How does a small helical protein grip a surface made mostly of loops? The site on this GFA family protein from Sphingomonadaceae mixes aromatic rings, prolines and aliphatic side chains with acidic groups and exposed backbone. A binder has to cover the greasy parts while giving any polar group it buries a partner to replace water.

Target sequence: MGDVIRGGCRCNQLRYESTGAPILSAICHCHGCQRRTGNATGVMFLPAGETRITGDFGSYLDPETTTPIRMLFCTHCGSSVAASAGSYPDVRIVLAASLDDPARFAPRFHMWVSAKAPWVGIDDDLPQFDGHPDWEALGGPPDLGRVSPPSA

Starting binder, a 93-residue miniprotein: SSALLKKFKYDGSKDPFLVEKGLMLAEELEKRGQKYAAREIVRVMKNLSKDDDKETLKRKLKNALYVYNFMAQMSPGGMSLEEMYALVDEVFD

A model of the two together, with the target as the first chain:
Amino acid sequence: MGDVIRGGCRCNQLRYESTGAPILSAICHCHGCQRRTGNATGVMFLPAGETRITGDFGSYLDPETTTPIRMLFCTHCGSSVAASAGSYPDVRIVLAASLDDPARFAPRFHMWVSAKAPWVGIDDDLPQFDGHPDWEALGGPPDLGRVSPPSA
Amino acid sequence: SSALLKKFKYDGSKDPFLVEKGLMLAEELEKRGQKYAAREIVRVMKNLSKDDDKETLKRKLKNALYVYNFMAQMSPGGMSLEEMYALVDEVFD
Repeated sequence: MGDVIRGGCRCNQLRYESTGAPILSAICHCHGCQRRTGNATGVMFLPAGETRITGDFGSYLDPETTTPIRMLFCTHCGSSVAASAGSYPDVRIVLAASLDDPARFAPRFHMWVSAKAPWVGIDDDLPQFDGHPDWEALGGPPDLGRVSPPSA
Repeated sequence: SSALLKKFKYDGSKDPFLVEKGLMLAEELEKRGQKYAAREIVRVMKNLSKDDDKETLKRKLKNALYVYNFMAQMSPGGMSLEEMYALVDEVFD
């Protein structure tokens, strides 16, 4: 049906909407995600060509990653809501905590559980990986047909 | 350490040269601190078809590294995808 994924920042001035189905959703517990967002981070990967972002936003290019992540945040309230990676220009990452309807977030697994904060509990039955997901254990890698490989 | 490599069981139906090269790639990735990328290489090698030639295997390995890097893009201090592709070429050529 015409299900549109919508979300935004705390003050609602930075908004996004997407007509595309999520490519993948997961919860990352790594230290980088904790520092960038303040907690274990639900990430939803959306097709960039079907995702619109409106409103004033700033960005921070995280130089500590080999494929730098560009975090997008509201210039009025400071909330981080989305990210992009230059190596994957066809993908827009949105943070699950910024979704208007949290039920739209259907993560498949937890990753980097080895770095999980001691005050965070996991109370679901999803697969948990100490580091990166093991695609063999998940029945195969995701279909990234809408995501272009980085140029050589 | 090559715990992933020790679990690889050669079944004799695959080109032993390609198996050797694929496992060399996984070992080199581990030496460079890329153990999760190496795990994905081993996964591809386990599913190698007896009919796969060198160029087909290189494409499969690069695709696996592409999917790996997609999830690793938030990780600090690793190899870039370009560097990983170059390593595939170096090991096989």

Every structure and outcome here was computed, with a prediction model standing in for experiment. Each variant was built on the current lead, at first the starting binder, and compared with it.

## Tyr36→Trp and Val67→Ala

Together, the binder changes Tyr36→Trp and Val67→Ala were predicted to be neutral. On helix 3, Tyr36 had rested against the target's Trp112, Gly131 and His132, whereas tryptophan only grazed Asp134. On helix 4, alanine kept just Pro141 of valine's nonpolar partners. The pose shifted and new contacts formed elsewhere, perhaps offsetting these losses. Neither change was kept.

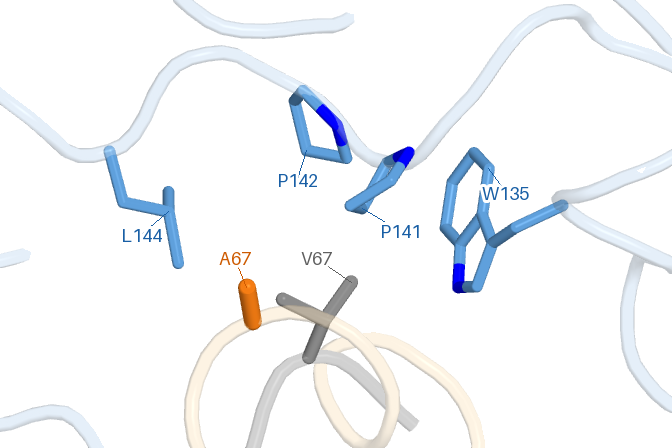
Val67→Ala, with the old side chain in gray, the new one in orange, and the target's Trp135, Pro141, Pro142 and Leu144 in blue. Throughout, dashed lines are the polar contacts of just the one model drawn; a bond that most other predictions lack is treated as absent in the text.

## Asn69→Pro and Gly78→Asn

Asn69→Pro with Gly78→Asn was expected to reduce affinity sharply. Asn69 had hydrogen-bonded to the target's Thr67 and Tyr88, while Gly78, in the loop after helix 4, lay near Thr66. The variant could not be placed reliably on the target. Proline cannot make those side-chain bonds and tends to break helices, a plausible cause, though losing a flexible glycine may also have mattered.

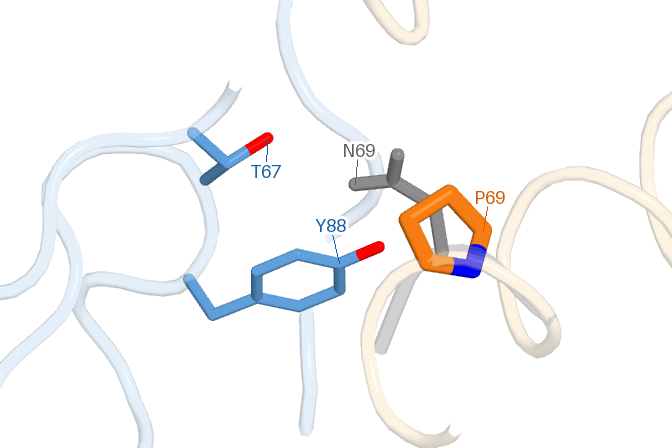
Asn69→Pro, overlaid on the earlier design's pose, beside the target's Thr67 and Tyr88.

## Glu40→Asp and Ser75→Gln

The modelled interaction got stronger with Glu40→Asp and Ser75→Gln. Shortening the acid on helix 3 removed a close approach to the target's Asp134, probably easing repulsion, though it loosened contact with Trp135. In the loop, serine had only skimmed the target. Glutamine reached Cys30 and Trp112, and its backbone hydrogen-bonded to Thr66, as the binder's Gln73 now did too. Either change could explain the gain, and both entered the current lead.

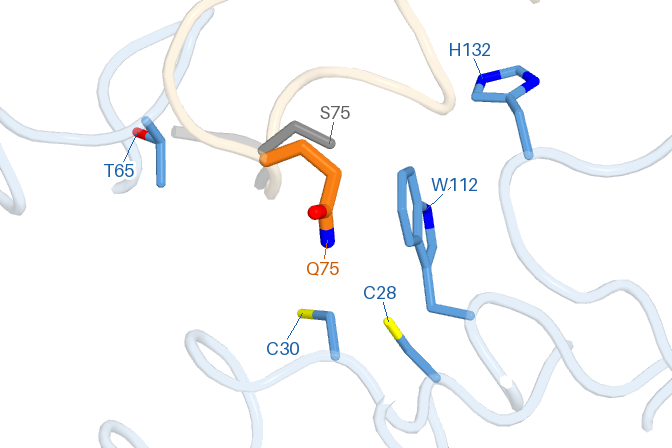
Ser75→Gln among the target's Cys28, Cys30, Thr65, Trp112 and His132.

## Asp40→Arg and Met74→Gln

Asp40→Arg plus Met74→Gln was predicted to be strongly deleterious. Asp40 had hardly engaged the target, but Met74, in the loop, leaned on its Ile69 and made a backbone hydrogen bond to Arg36. No trustworthy pose emerged, so the cause is uncertain. A polar amide may have suited methionine's greasy spot poorly, or the long arginine may not have fitted.

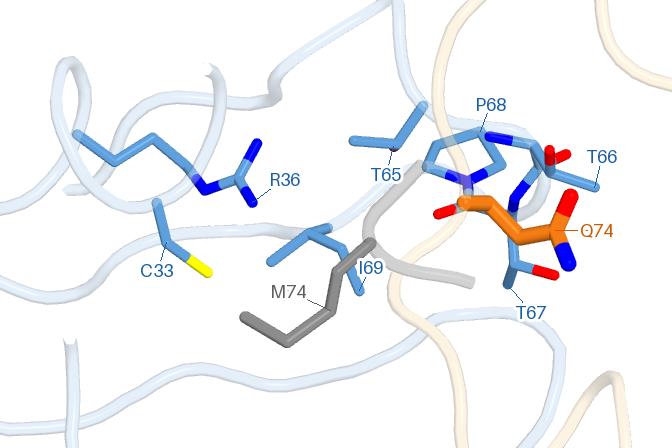
Met74→Gln, overlaid on the earlier design's pose, near the target's Cys33, Arg36 and Ile69.

## Gln73→His and Pro76→Leu

Expected affinity fell steeply with Gln73→His and Pro76→Leu. At the end of helix 4, Gln73 had paired its backbone with the target's Thr66 and Thr67 and touched Ile69. Pro76 made only glancing contact. The binding mode became uncertain, possibly because a bulky ring or the loss of a rigid proline reshaped this stretch of backbone.

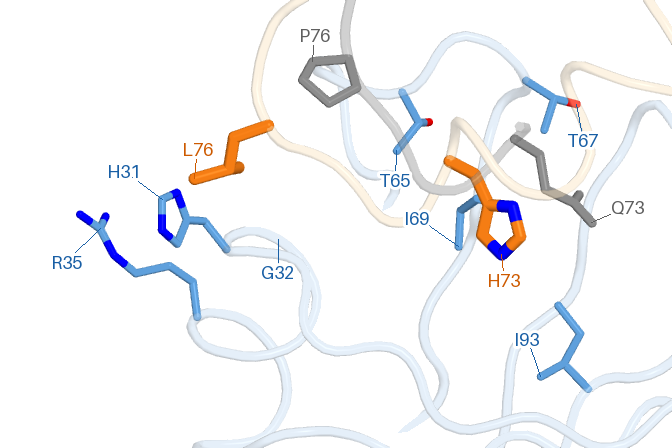
Gln73→His and Pro76→Leu, with target residues including Thr65, Thr67, Ile69 and Ile93.

## Tyr36→Leu and Phe70→Ile

Combining Tyr36→Leu with Phe70→Ile made the modelled interaction much weaker. Phe70, on helix 4, had nestled among the target's Phe45, Tyr88, Val91 and Leu144, and the shorter, branched isoleucine missed Val91. Leu36 traded tyrosine's partners for Asp134. Since Tyr36 had been replaced earlier without a net penalty, suspicion leans toward position 70, though the pair cannot be separated.

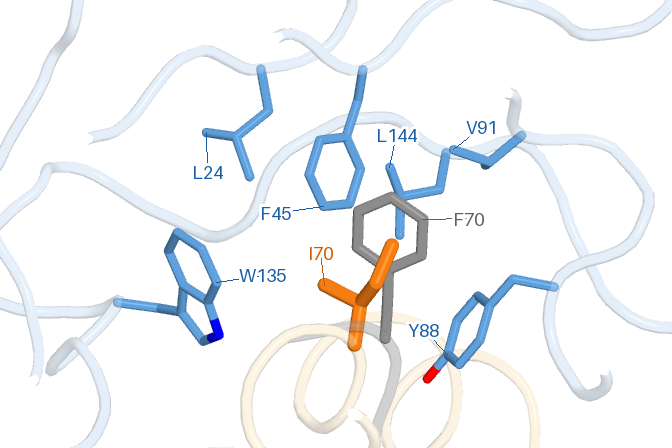
Phe70→Ile amid the target's Leu24, Phe45, Tyr88, Val91, Trp135 and Leu144.

## Tyr66→Trp and Tyr68→Phe

Two aromatic swaps on helix 4, Tyr66→Trp and Tyr68→Phe, were predicted to be highly deleterious. Tryptophan kept tyrosine's neighbours, the target's Tyr88, Leu144 and Val147 through Pro150, but lost the hydrogen bond to the Val147 backbone. Phe68 still touched His132. Elsewhere, the binder's Lys46 lost its salt bridge to Glu136 as Arg43 gained one. These modest differences do not fully explain so large a drop.

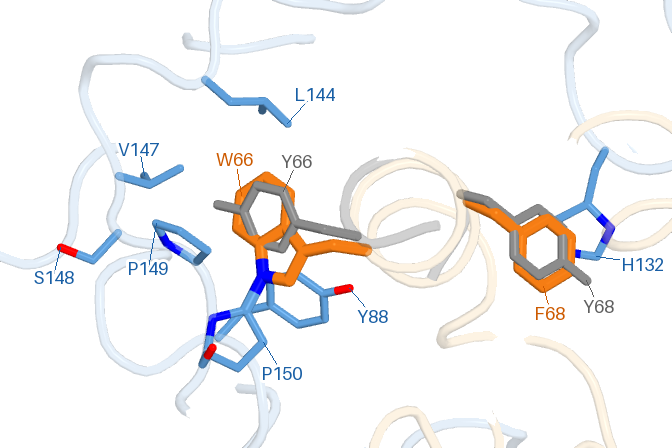
Tyr66→Trp and Tyr68→Phe with the target's Tyr88, His132, Leu144 and Val147 through Pro150.

## Val67→Met and Tyr68→Trp

Val67→Met alongside Tyr68→Trp was expected to reduce affinity. Methionine held the target's Pro141 and Leu144 but let go of Trp135 and Pro142. Trp68 left His132 for Trp135, Glu136 and Pro141, while the binder's Tyr36 slipped off Trp112 and Gly131. The larger side chains seem to have rearranged the interface more than they added to it.

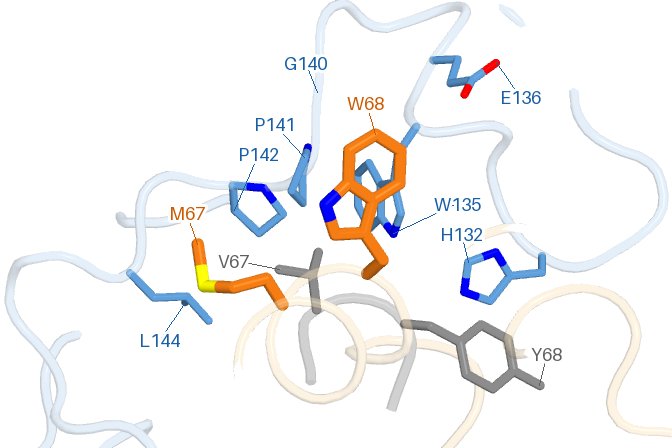
Val67→Met and Tyr68→Trp near the target's His132, Trp135, Glu136, Pro141, Pro142 and Leu144.

## Lys46→Asp and Phe70→Leu

With Lys46→Asp and Phe70→Leu, the modelled interaction got weaker. Reversing the charge on helix 3 removed lysine's salt bridge to the target's Glu136, although the binder's Arg43 picked one up. Leu70 reached Phe45, Tyr88 and Val91 but not Leu144, suggesting that it filled the hydrophobic pocket less completely than the ring had.

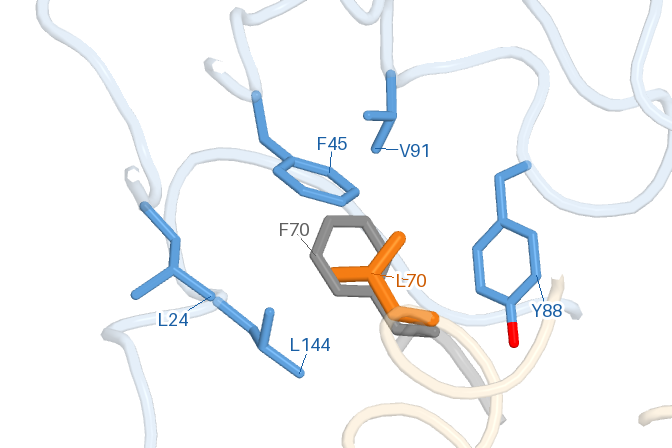
Phe70→Leu beside the target's Leu24, Phe45, Tyr88, Val91 and Leu144.

## Lys35→Pro and Asn69→His

Lys35→Pro and Asn69→His were jointly predicted to be beneficial. Position 35, on helix 3, made no lasting contact with the target in either form. Histidine, like asparagine, lay against the target's Tyr88 and hydrogen-bonded to it. The contacts therefore leave the gain unexplained, although a ring might meet Tyr88 more snugly. This variant became the current lead.

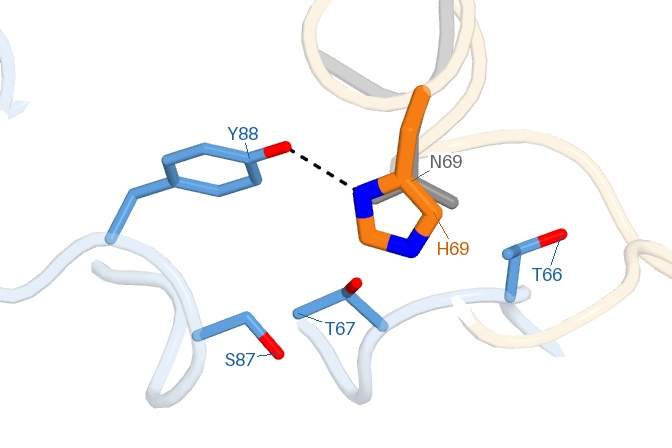
Asn69→His next to the target's Thr66, Thr67, Ser87 and Tyr88.

## Tyr66→Trp and Tyr68→Leu

Pairing Tyr66→Trp with Tyr68→Leu was expected to cut affinity substantially. Trp66 again lacked the bond to the target's Val147 backbone, while Leu68 stayed against His132. The binder's Gln73 also lost its backbone pairing with Thr66 and Thr67. The repeat suggests that Tyr66's hydroxyl matters, but both tryptophan variants also removed Tyr68.

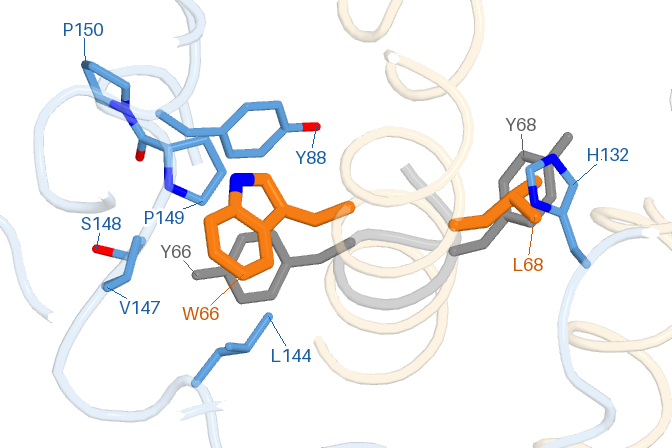
Tyr66→Trp and Tyr68→Leu with the target's Tyr88, His132, Leu144 and Val147 through Pro150.

## His69→Asn and Met74→Phe

The prediction for His69→Asn with Met74→Phe was deleterious. The restored asparagine hydrogen-bonded to the target's Thr67 and Tyr88 but lacked histidine's close packing with Tyr88. Phe74 added Cys33 and Phe45 to methionine's contacts, yet the binder's Tyr66 lost its bond to Val147. The result fits a preference for histidine at 69, though a rigid ring at 74 may have displaced its neighbours.

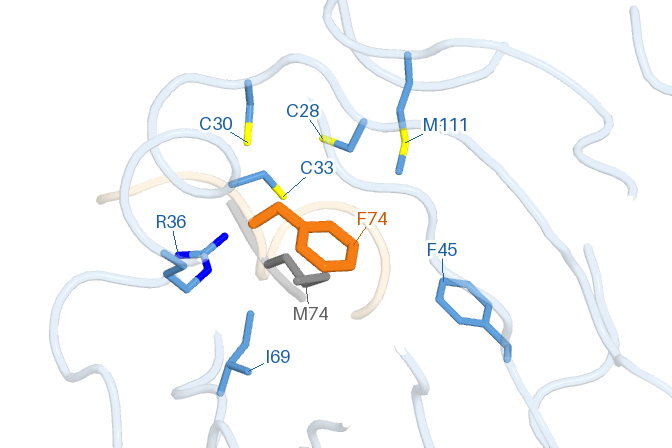
Met74→Phe among target residues including Cys33, Arg36, Phe45, Ile69 and Met111.

## Val67→Lys and Pro76→Arg

Val67→Lys and Pro76→Arg weakened the modelled interaction greatly. Valine had sat among the target's Trp135, Pro141, Pro142 and Leu144, and lysine retained only Pro141. Arg76 gained a salt bridge to Glu64. Alanine had shed the same contacts in a neutral variant, so the likelier costs were a charge beside a nonpolar patch or the loss of the loop's proline.

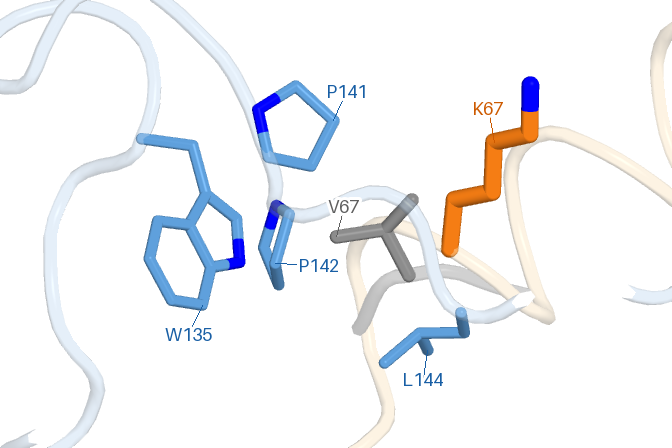
Val67→Lys facing the target's Trp135, Pro141, Pro142 and Leu144.

## Lys46→Gly and Phe70→Met

A large loss of affinity was predicted for Lys46→Gly with Phe70→Met. Glycine gave up the salt bridge to the target's Glu136 and may have loosened helix 3. Methionine kept Phe45, Tyr88 and Val91 but lost Leu144 and Val147. Like isoleucine and leucine, it covered less of the pocket than phenylalanine did.

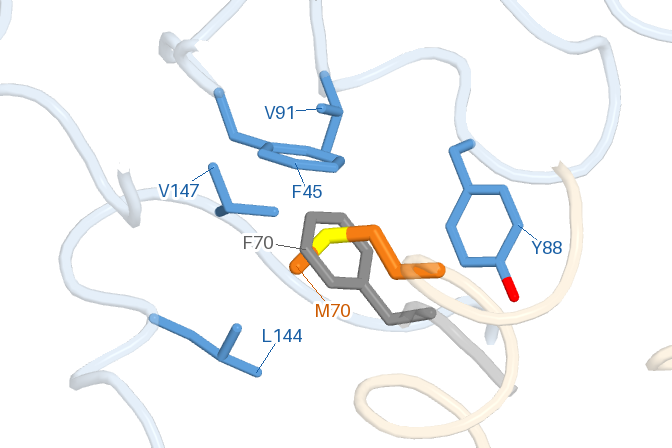
Phe70→Met with the target's Phe45, Tyr88, Val91, Leu144 and Val147.

## Arg43→Tyr and Ala64→Met

Arg43→Tyr together with Ala64→Met was expected to enhance affinity. On helix 3, tyrosine met the same target residues as arginine: Trp135, Glu136 and Pro141. On helix 4, methionine reached Trp135 and Pro141, where alanine had made no stable contact. The binder's Asp40 also gained a hydrogen bond to Trp135. Enclosing this tryptophan and proline more fully probably helped, and both changes were kept.

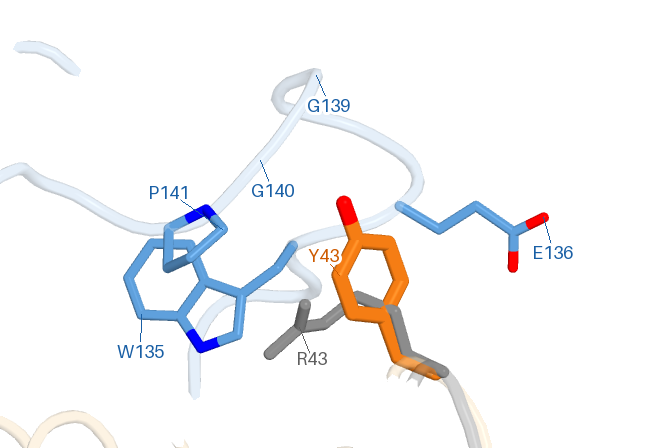
Arg43→Tyr beside the target's Trp135, Glu136, Gly139, Gly140 and Pro141.

## What the target wants

That last variant was the best overall, with a confidently modelled interface and a far stronger predicted interaction than the start. It carried Lys35→Pro, Glu40→Asp, Arg43→Tyr, Ala64→Met, Asn69→His and Ser75→Gln.

Final binder: SSALLKKFKYDGSKDPFLVEKGLMLAEELEKRGQPYAARDIVYVMKNLSKDDDKETLKRKLKNMLYVYHFMAQMQPGGMSLEEMYALVDEVFD

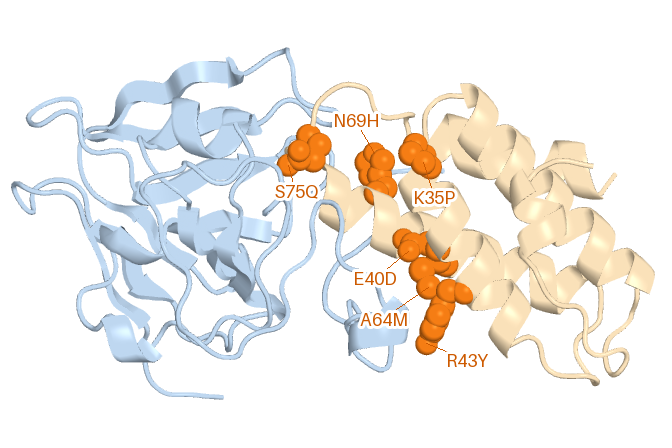
The final complex, with the target in pale blue, the binder in pale orange and side chains that differ from the start as orange spheres.

Because changes came in pairs, preferences at single positions remain inferences. The predictions favor a hydrophobic face on binder helix 4, with Phe70 filling the pocket around the target's Phe45, Tyr88, Val91 and Leu144. Beside it, they favor Tyr66 bonding to the target's Val147 backbone and His69 against its Tyr88. Binder Met71, never varied, covered the target's Leu24, Phe109 and Met111.

Around the target's Trp135 and Pro141, they favor the binder's aromatic Tyr43, flexible Met64 and compact Val67. At the acidic edge, they favor a short Asp40 clear of the target's Asp134 and a positive Lys46 facing its Glu136. The binder's loop did best with Gln73 and Gln75 pairing their backbones with the target's Thr66, Met74 against its Ile69, and Pro76 retained.

The predictions argue against proline at binder position 69, aliphatic substitutes at 70, a charge at 67 and replacing the tyrosines at 66 and 68 together. They also discourage adding bulk or a salt bridge at the expense of packing and backbone hydrogen bonds already in place.